# Side chains at a minibinder's interface with AP-2 sigma

The starting design is a 75-residue minibinder that lays two helices against its target, AP-2 complex subunit sigma. All structures and outcomes here are computed predictions, plausible but untested by experiment.

Target sequence: MVLSFILVQNRQGKTRLAKWYAPYSDEEKVKLKGEVHRLVAPRDQKYQSNFVEFKRSTKIVYRRYAGLFFCACVDATDNELAYLEAIHFFVEVLDQFFGNVCELDLVFNFYKVYAILDEVFLAGEIEETSKQVVLTRLEHLDKLE

Starting design: GLQEIKGNTKLFYEFVADIRKMLARYVKRVVKASGGDKRVKRKVLKEKRRLLRQLERAIVRFDKAWRRRLRALAA

The two are predicted to dock like this:
Amino acid sequence: MVLSFILVQNRQGKTRLAKWYAPYSDEEKVKLKGEVHRLVAPRDQKYQSNFVEFKRSTKIVYRRYAGLFFCACVDATDNELAYLEAIHFFVEVLDQFFGNVCELDLVFNFYKVYAILDEVFLAGEIEETSKQVVLTRLEHLDKLE
Amino acid sequence: GLQEIKGNTKLFYEFVADIRKMLARYVKRVVKASGGDKRVKRKVLKEKRRLLRQLERAIVRFDKAWRRRLRALAA
């Protein structure tokens, strides 16, 4: 399984979280952010799937939550269901940690949100899927602060 | 490493700037919808001040975390 990047964007296409697992130039990162937004934002969440072809060899797997788009770019041959579950899990951890997570929580707790992302997706792979393990590790990080 | 820390710093401060703009627009919209009601204006300005204080605390936390990451890279 090969994960290229994760983006969290609002409805206006502003990026609130970005993690890059493949080597991209700064120019490519800007281009990719815009392309992902234009691709996923107009889709009908009731009648269209939560994955879509992207640049022939990849696909975007995404979920909408709290006015945000949680997007993962994965290899076209990868299991999109596994990544949908990982994205869902990530959102559930955020929601449990912050209580009805919203866009403001992402800025107020930017470093912690990034740490949660790293617990779920390590080195471009789905790493941890146990909510209790992630929450326990985050409690340890809070004590070190 | 260092490239990731620099990218996160840029993203964080862009996000901070956006939140300040969003709060200003939110206050204007709520006051307009109320017809300029002074009680509504006082309430939403109080909420804006609370959120701006939270944002200032978030900036302090980000700077502390950033310094810790730089020290860890130097080790």

The binder's first helix meets the target strand running from Arg16 to Lys19, along with helical target residues including Val107, Phe110 and Tyr114. Its second helix lies mainly over target Phe108 and Tyr111. Each step makes one mutation in the working design, meaning the best design so far.

## The hydrophobic core and the strand

Q: Binder Phe12, in the first helix, rests against target Val107 and Phe110. Is predicted binding gained or reduced with leucine in its place?

A: Greatly reduced, and the model finds no reliable bound arrangement. Leucine probably cannot reproduce the ring's broad contact with target Phe110.

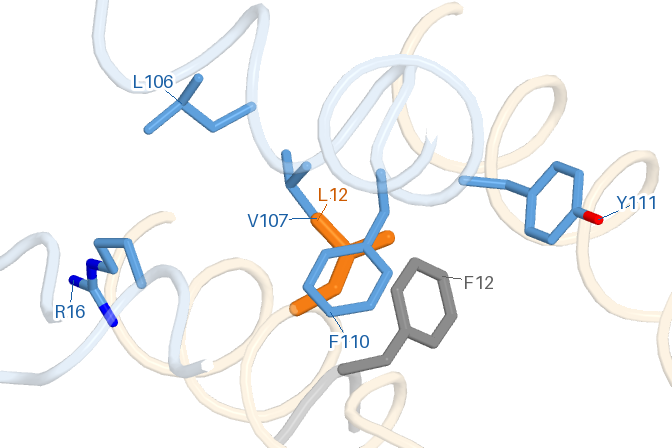
Leucine (orange) in place of Phe12 (gray), overlaid on the earlier pose, with target residues including Val107 and Phe110 in blue. Each close-up shows one of several predicted models, with close polar atoms joined by dashes; the discussion ignores those that don't recur across predictions.

Q: Binder Leu11, in the first helix, touches target Thr15, Arg16, Leu17 and Phe110. Does tyrosine in its place make a stronger or weaker binder?

A: A far weaker one, by prediction, with no convincing placement on the target. The space beside the strand may be too tight for tyrosine.

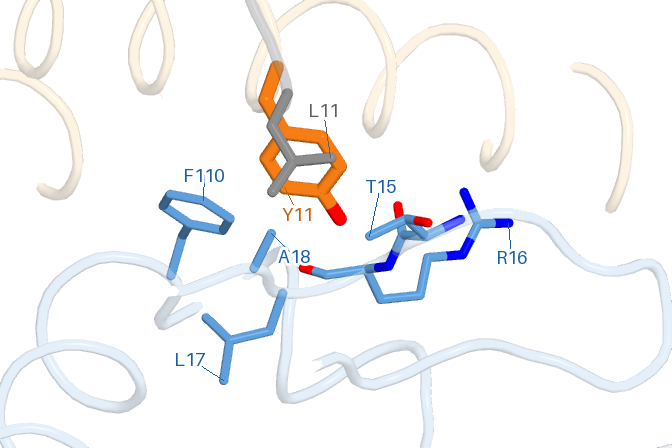
Tyrosine in place of Leu11, overlaid on the earlier pose near target Thr15, Leu17 and Phe110.

Q: Binder Leu55, in the second helix, contacts target Val107 and Phe108. Does phenylalanine in its place hurt binding?

A: Yes, predicted binding suffers badly, and the complex becomes uncertain. A rigid ring may fit poorly here.

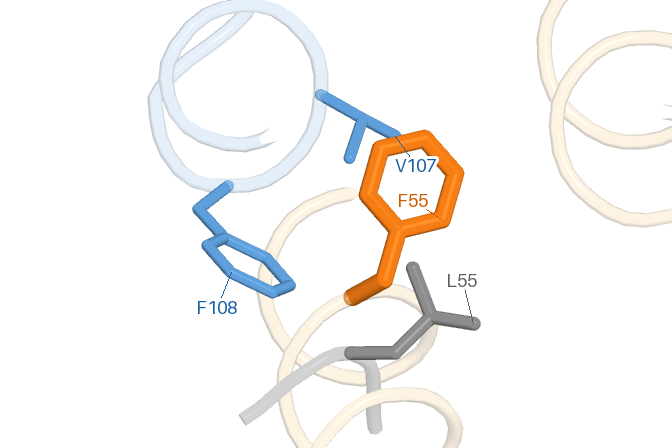
Phenylalanine in place of Leu55, overlaid on the earlier pose beside target Val107 and Phe108.

Q: Binder Phe15, in the first helix, lies against target Arg16, Glu103, Leu106 and Val107. Does asparagine in its place affect binding?

A: It seems to: modelled binding improves greatly, and Asn15 enters the working design. It touches target Val107 and Arg16, hydrogen-bonding to the arginine's backbone and side chain. Elsewhere, binder Asn8, Leu11 and Asp18 gain contacts, while binder Phe12 and Leu55 lose target Val107. The small amide probably satisfies polar groups along the strand that a phenyl ring cannot.

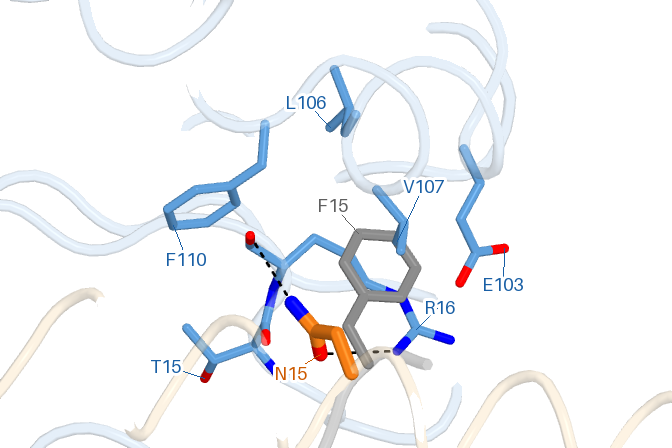
Asparagine in place of Phe15, with target Arg16, Glu103 and Val107.

## The rim and the aromatic patch

Q: Binder Arg68, late in the second helix, touches target Leu144. How does binding shift, if at all, with glutamate in its place?

A: The prediction hardly shifts, so Arg68 stays. Glutamate only grazes target Leu144, whose backbone gains a hydrogen bond from binder Lys64, perhaps in compensation.

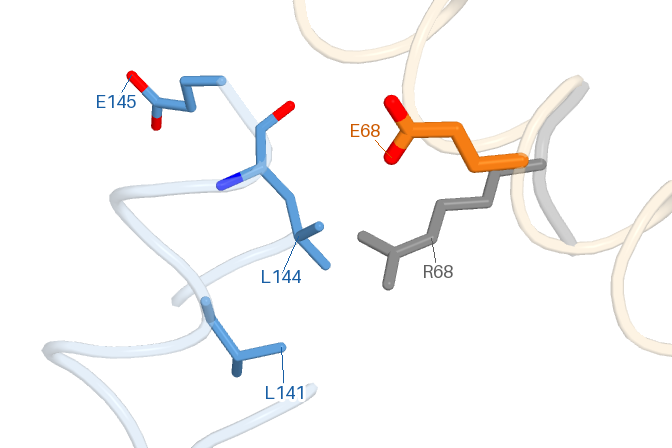
Glutamate in place of Arg68, near target Leu141, Leu144 and Glu145.

Q: Binder Asp18, in the first helix, touches target Lys14 and forms a salt bridge with target Arg16. True or false: tyrosine in its place strengthens binding.

A: False; predicted binding is much weaker, with no dependable complex. Losing a negative charge beside two basic residues is a likely cause.

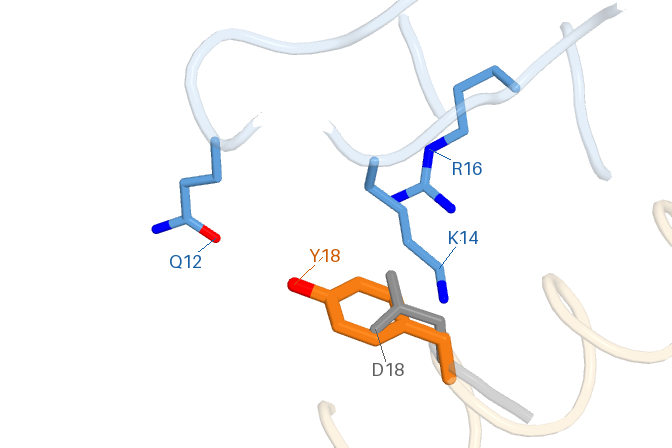
Tyrosine in place of Asp18, with target Gln12, Lys14 and Arg16.

Q: Binder Phe12 now contacts only target Phe110. Is binding gained or reduced with methionine in its place?

A: Sharply reduced in the model, which cannot place the binder with confidence. As with leucine, hydrophobicity without the ring appears insufficient.

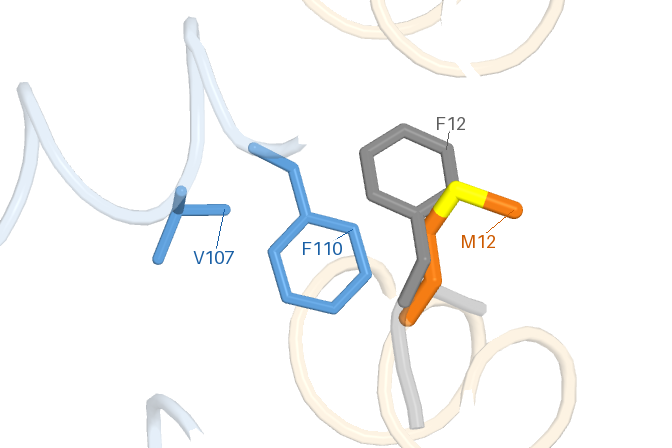
Methionine in place of Phe12, beside target Val107 and Phe110.

Q: Binder Trp66, in the second helix, has no consistent contact with the target. Does valine in its place make a stronger or weaker binder?

A: Stronger, by prediction, and Val66 is carried forward. Valine itself only brushes target Tyr111. However, binder Phe62 now meets that tyrosine, binder Phe12 regains target Val107, and binder Asn15 adds a hydrogen bond to the target's Thr15 backbone. The benefit may be indirect, with less bulk letting the helices settle.

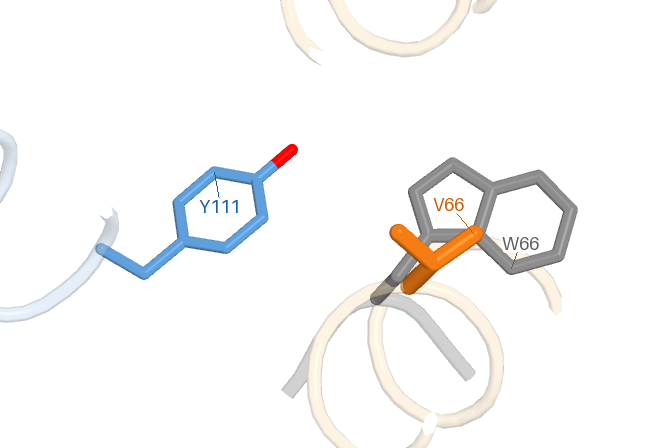
Valine in place of Trp66, with target Tyr111.

## Around target Phe108 and Tyr114

Q: Binder Leu55 now touches only target Phe108. Does tyrosine in its place hurt binding?

A: Yes, computed binding suffers. Tyrosine keeps that contact and new ones appear elsewhere, but binder Phe12 loses target Val107. The contacts do not clearly explain the decline, though both aromatic substitutions suggest that leucine's shape fits better.

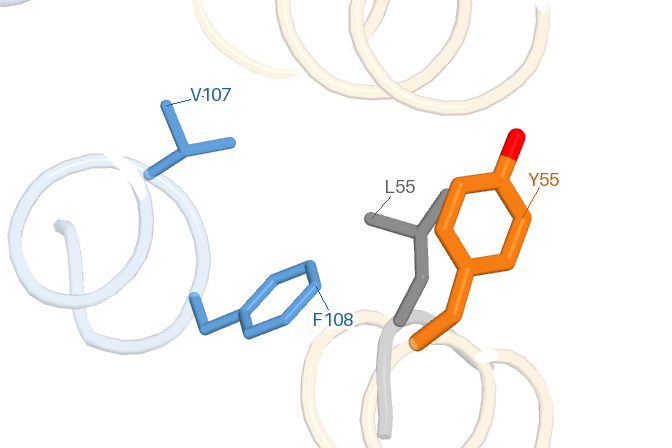
Tyrosine in place of Leu55, beside target Val107 and Phe108.

Q: Binder Asn8, in the first helix, touches target Phe110 and Tyr114 and hydrogen-bonds to the latter. Does lysine in its place affect binding?

A: Not appreciably in the model. Lysine touches both rings and target Tyr111, but sits near the like charge of target Lys19. Hydrogen bonds to target Tyr114 and Thr15 disappear, so gains and losses may cancel.

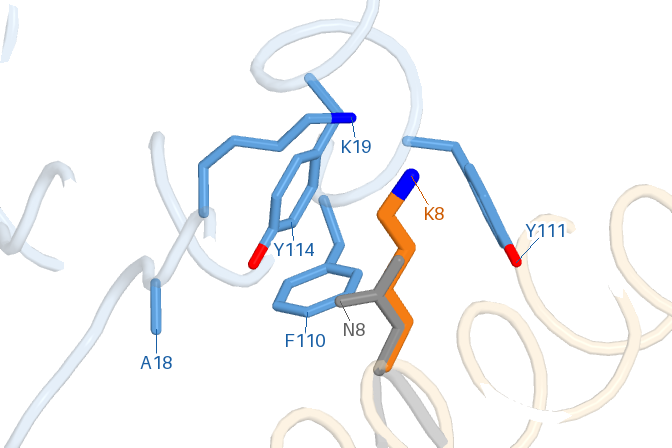
Lysine in place of Asn8, among target Lys19, Phe110, Tyr111 and Tyr114.

Q: Binder Gln54, in the second helix, leans on target Phe108. How does binding shift, if at all, with isoleucine in its place?

A: Predicted binding stays about level. Isoleucine meets the same ring, and its greater hydrophobicity apparently adds little.

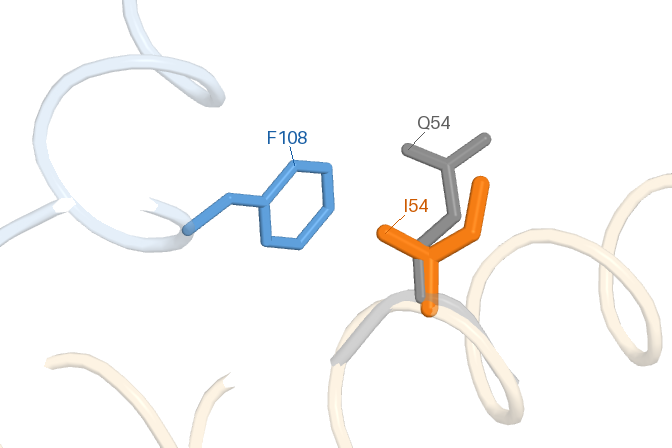
Isoleucine in place of Gln54, beside target Phe108.

Q: The working design still has Asn8 against target Phe110 and Tyr114. True or false: histidine in its place strengthens binding.

A: False; modelled binding is essentially unchanged. Histidine touches both rings and hydrogen-bonds to target Tyr111 instead of Tyr114, while binder Glu4 loses its hold on target Tyr114. This looks like an even trade.

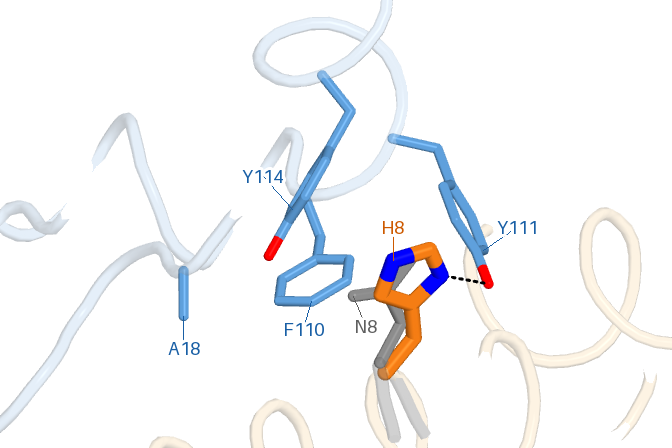
Histidine in place of Asn8, with target Phe110, Tyr111 and Tyr114.

Q: Is binding gained or reduced with methionine in place of binder Asn8, a hydrogen-bond partner of target Tyr114?

A: Neither; the prediction is about the same. Methionine lies against target Phe110, Tyr111 and Tyr114 without hydrogen bonding, and some contacts elsewhere lapse. A hydrogen bond from this position seems dispensable.

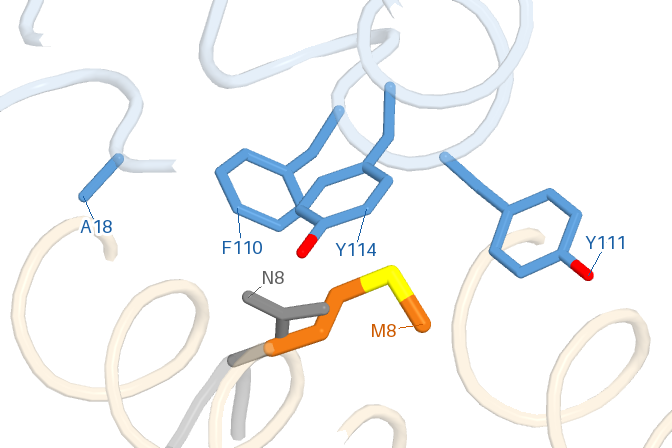
Methionine in place of Asn8, near target Phe110, Tyr111 and Tyr114.

## The strand and the outer parts of the second helix

Q: Binder Leu11 now nestles against target Thr15, Leu17 and Phe110. Does lysine in its place make a stronger or weaker binder?

A: It is predicted to be far weaker, with no trustworthy bound structure. Burying a charge in this largely nonpolar spot is probably costly.

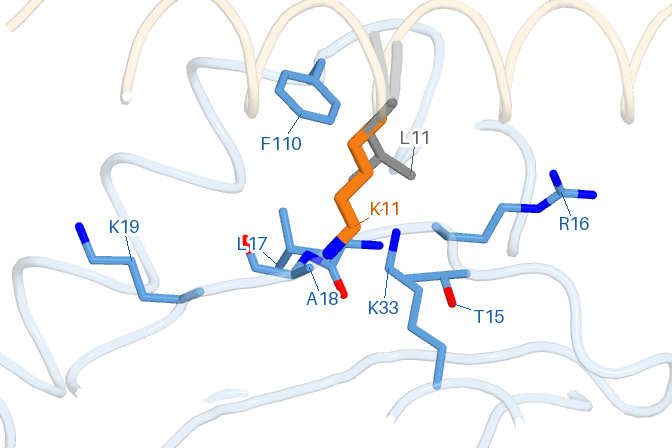
Lysine in place of Leu11, overlaid on the earlier pose near target Leu17, Lys19, Lys33 and Phe110.

Q: Binder Val44, in the second helix, makes no lasting target contact. Does alanine in its place hurt binding?

A: No, the computed effect is essentially neutral, probably because alanine also stays clear of the target. Elsewhere, binder Arg68 picks up a contact with target Glu145.

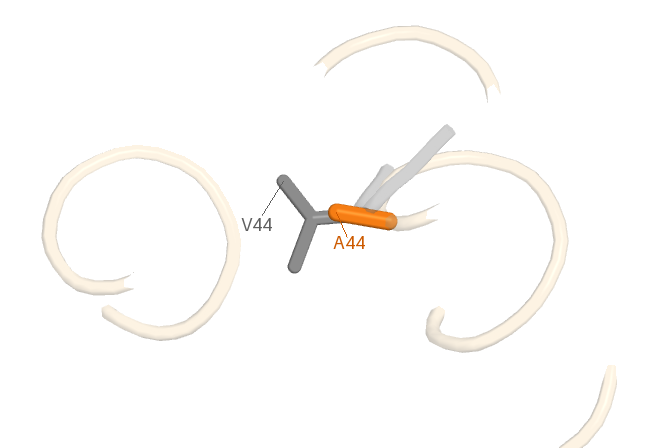
Alanine in place of Val44, with no target residue close enough to draw.

Q: Binder Arg69, late in the second helix, rests on target Tyr111. Does aspartate in its place affect binding?

A: The prediction suggests not. Aspartate keeps the contact and adds a hydrogen bond to that tyrosine. This may be offset by binder Phe12 losing target Val107 and binder Asn15 losing its bond to target Thr15.

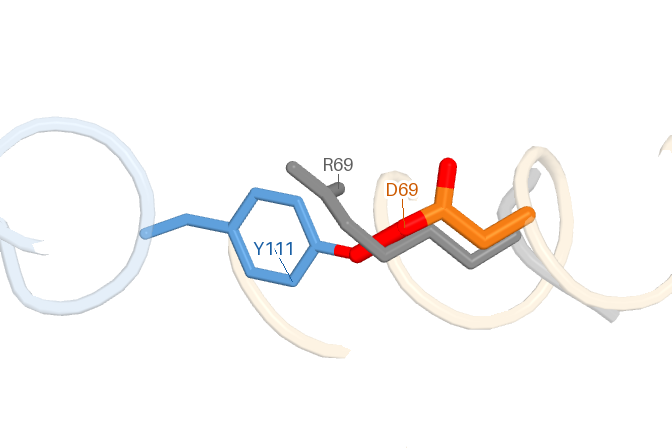
Aspartate in place of Arg69, beside target Tyr111.

Q: Binder Asn15 hydrogen-bonds to target Thr15 and Arg16 and touches target Val107. How does binding shift, if at all, with tryptophan in its place?

A: Predicted binding shifts steeply downward. Tryptophan reaches target Arg16, Glu103, Leu106, Val107 and Phe110, hydrogen-bonding to the glutamate, but asparagine's hydrogen bonds are gone. Binder Glu4 also loses target Tyr114, and binder Leu11 loses target Phe110. As with phenylalanine, broad packing seems a poor substitute for a compact polar fit.

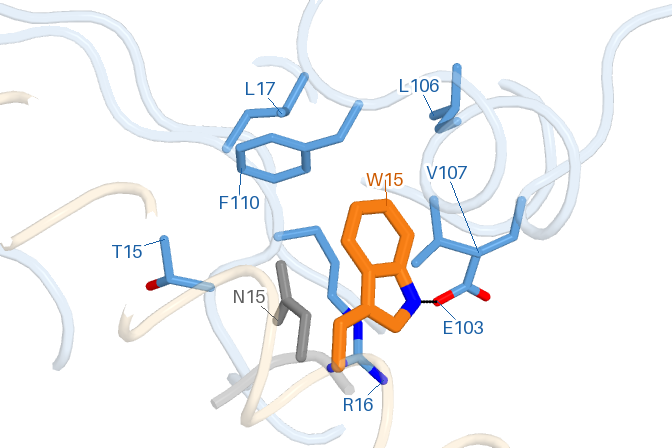
Tryptophan in place of Asn15, among target Thr15, Arg16, Glu103, Val107 and Phe110.

## The whole interface

The best design of the series carries asparagine in place of Phe15 and valine in place of Trp66. It is predicted to bind far better than the starting design, with a confidently modelled interface.

Final design: GLQEIKGNTKLFYENVADIRKMLARYVKRVVKASGGDKRVKRKVLKEKRRLLRQLERAIVRFDKAVRRRLRALAA

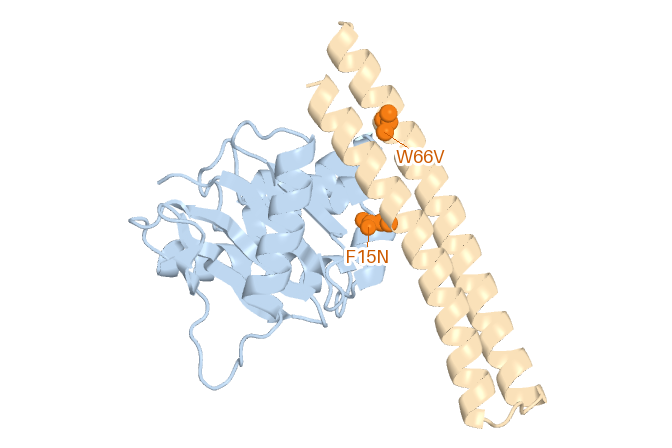
The final complex, with the target pale blue, the binder pale orange, and binder Asn15 and Val66 as orange spheres.

On the binder's first helix, the predictions favor leucine at 11 against target Leu17 and Phe110, and phenylalanine at 12 against target Val107 and Phe110. Beside them, they favor a small amide at 15 to bond with the target backbone and an acid at 18 to pair with target Arg16. On the second helix, they favor leucine at 55 against target Phe108 and valine over tryptophan at 66. Binder positions 8, 44, 54, 68 and 69 tolerate the mutations tried, though none of those is carried forward.

The predictions argue against aromatic rings at binder positions 11, 15, 18 and 55, a positive charge at 11, and giving up the ring at 12.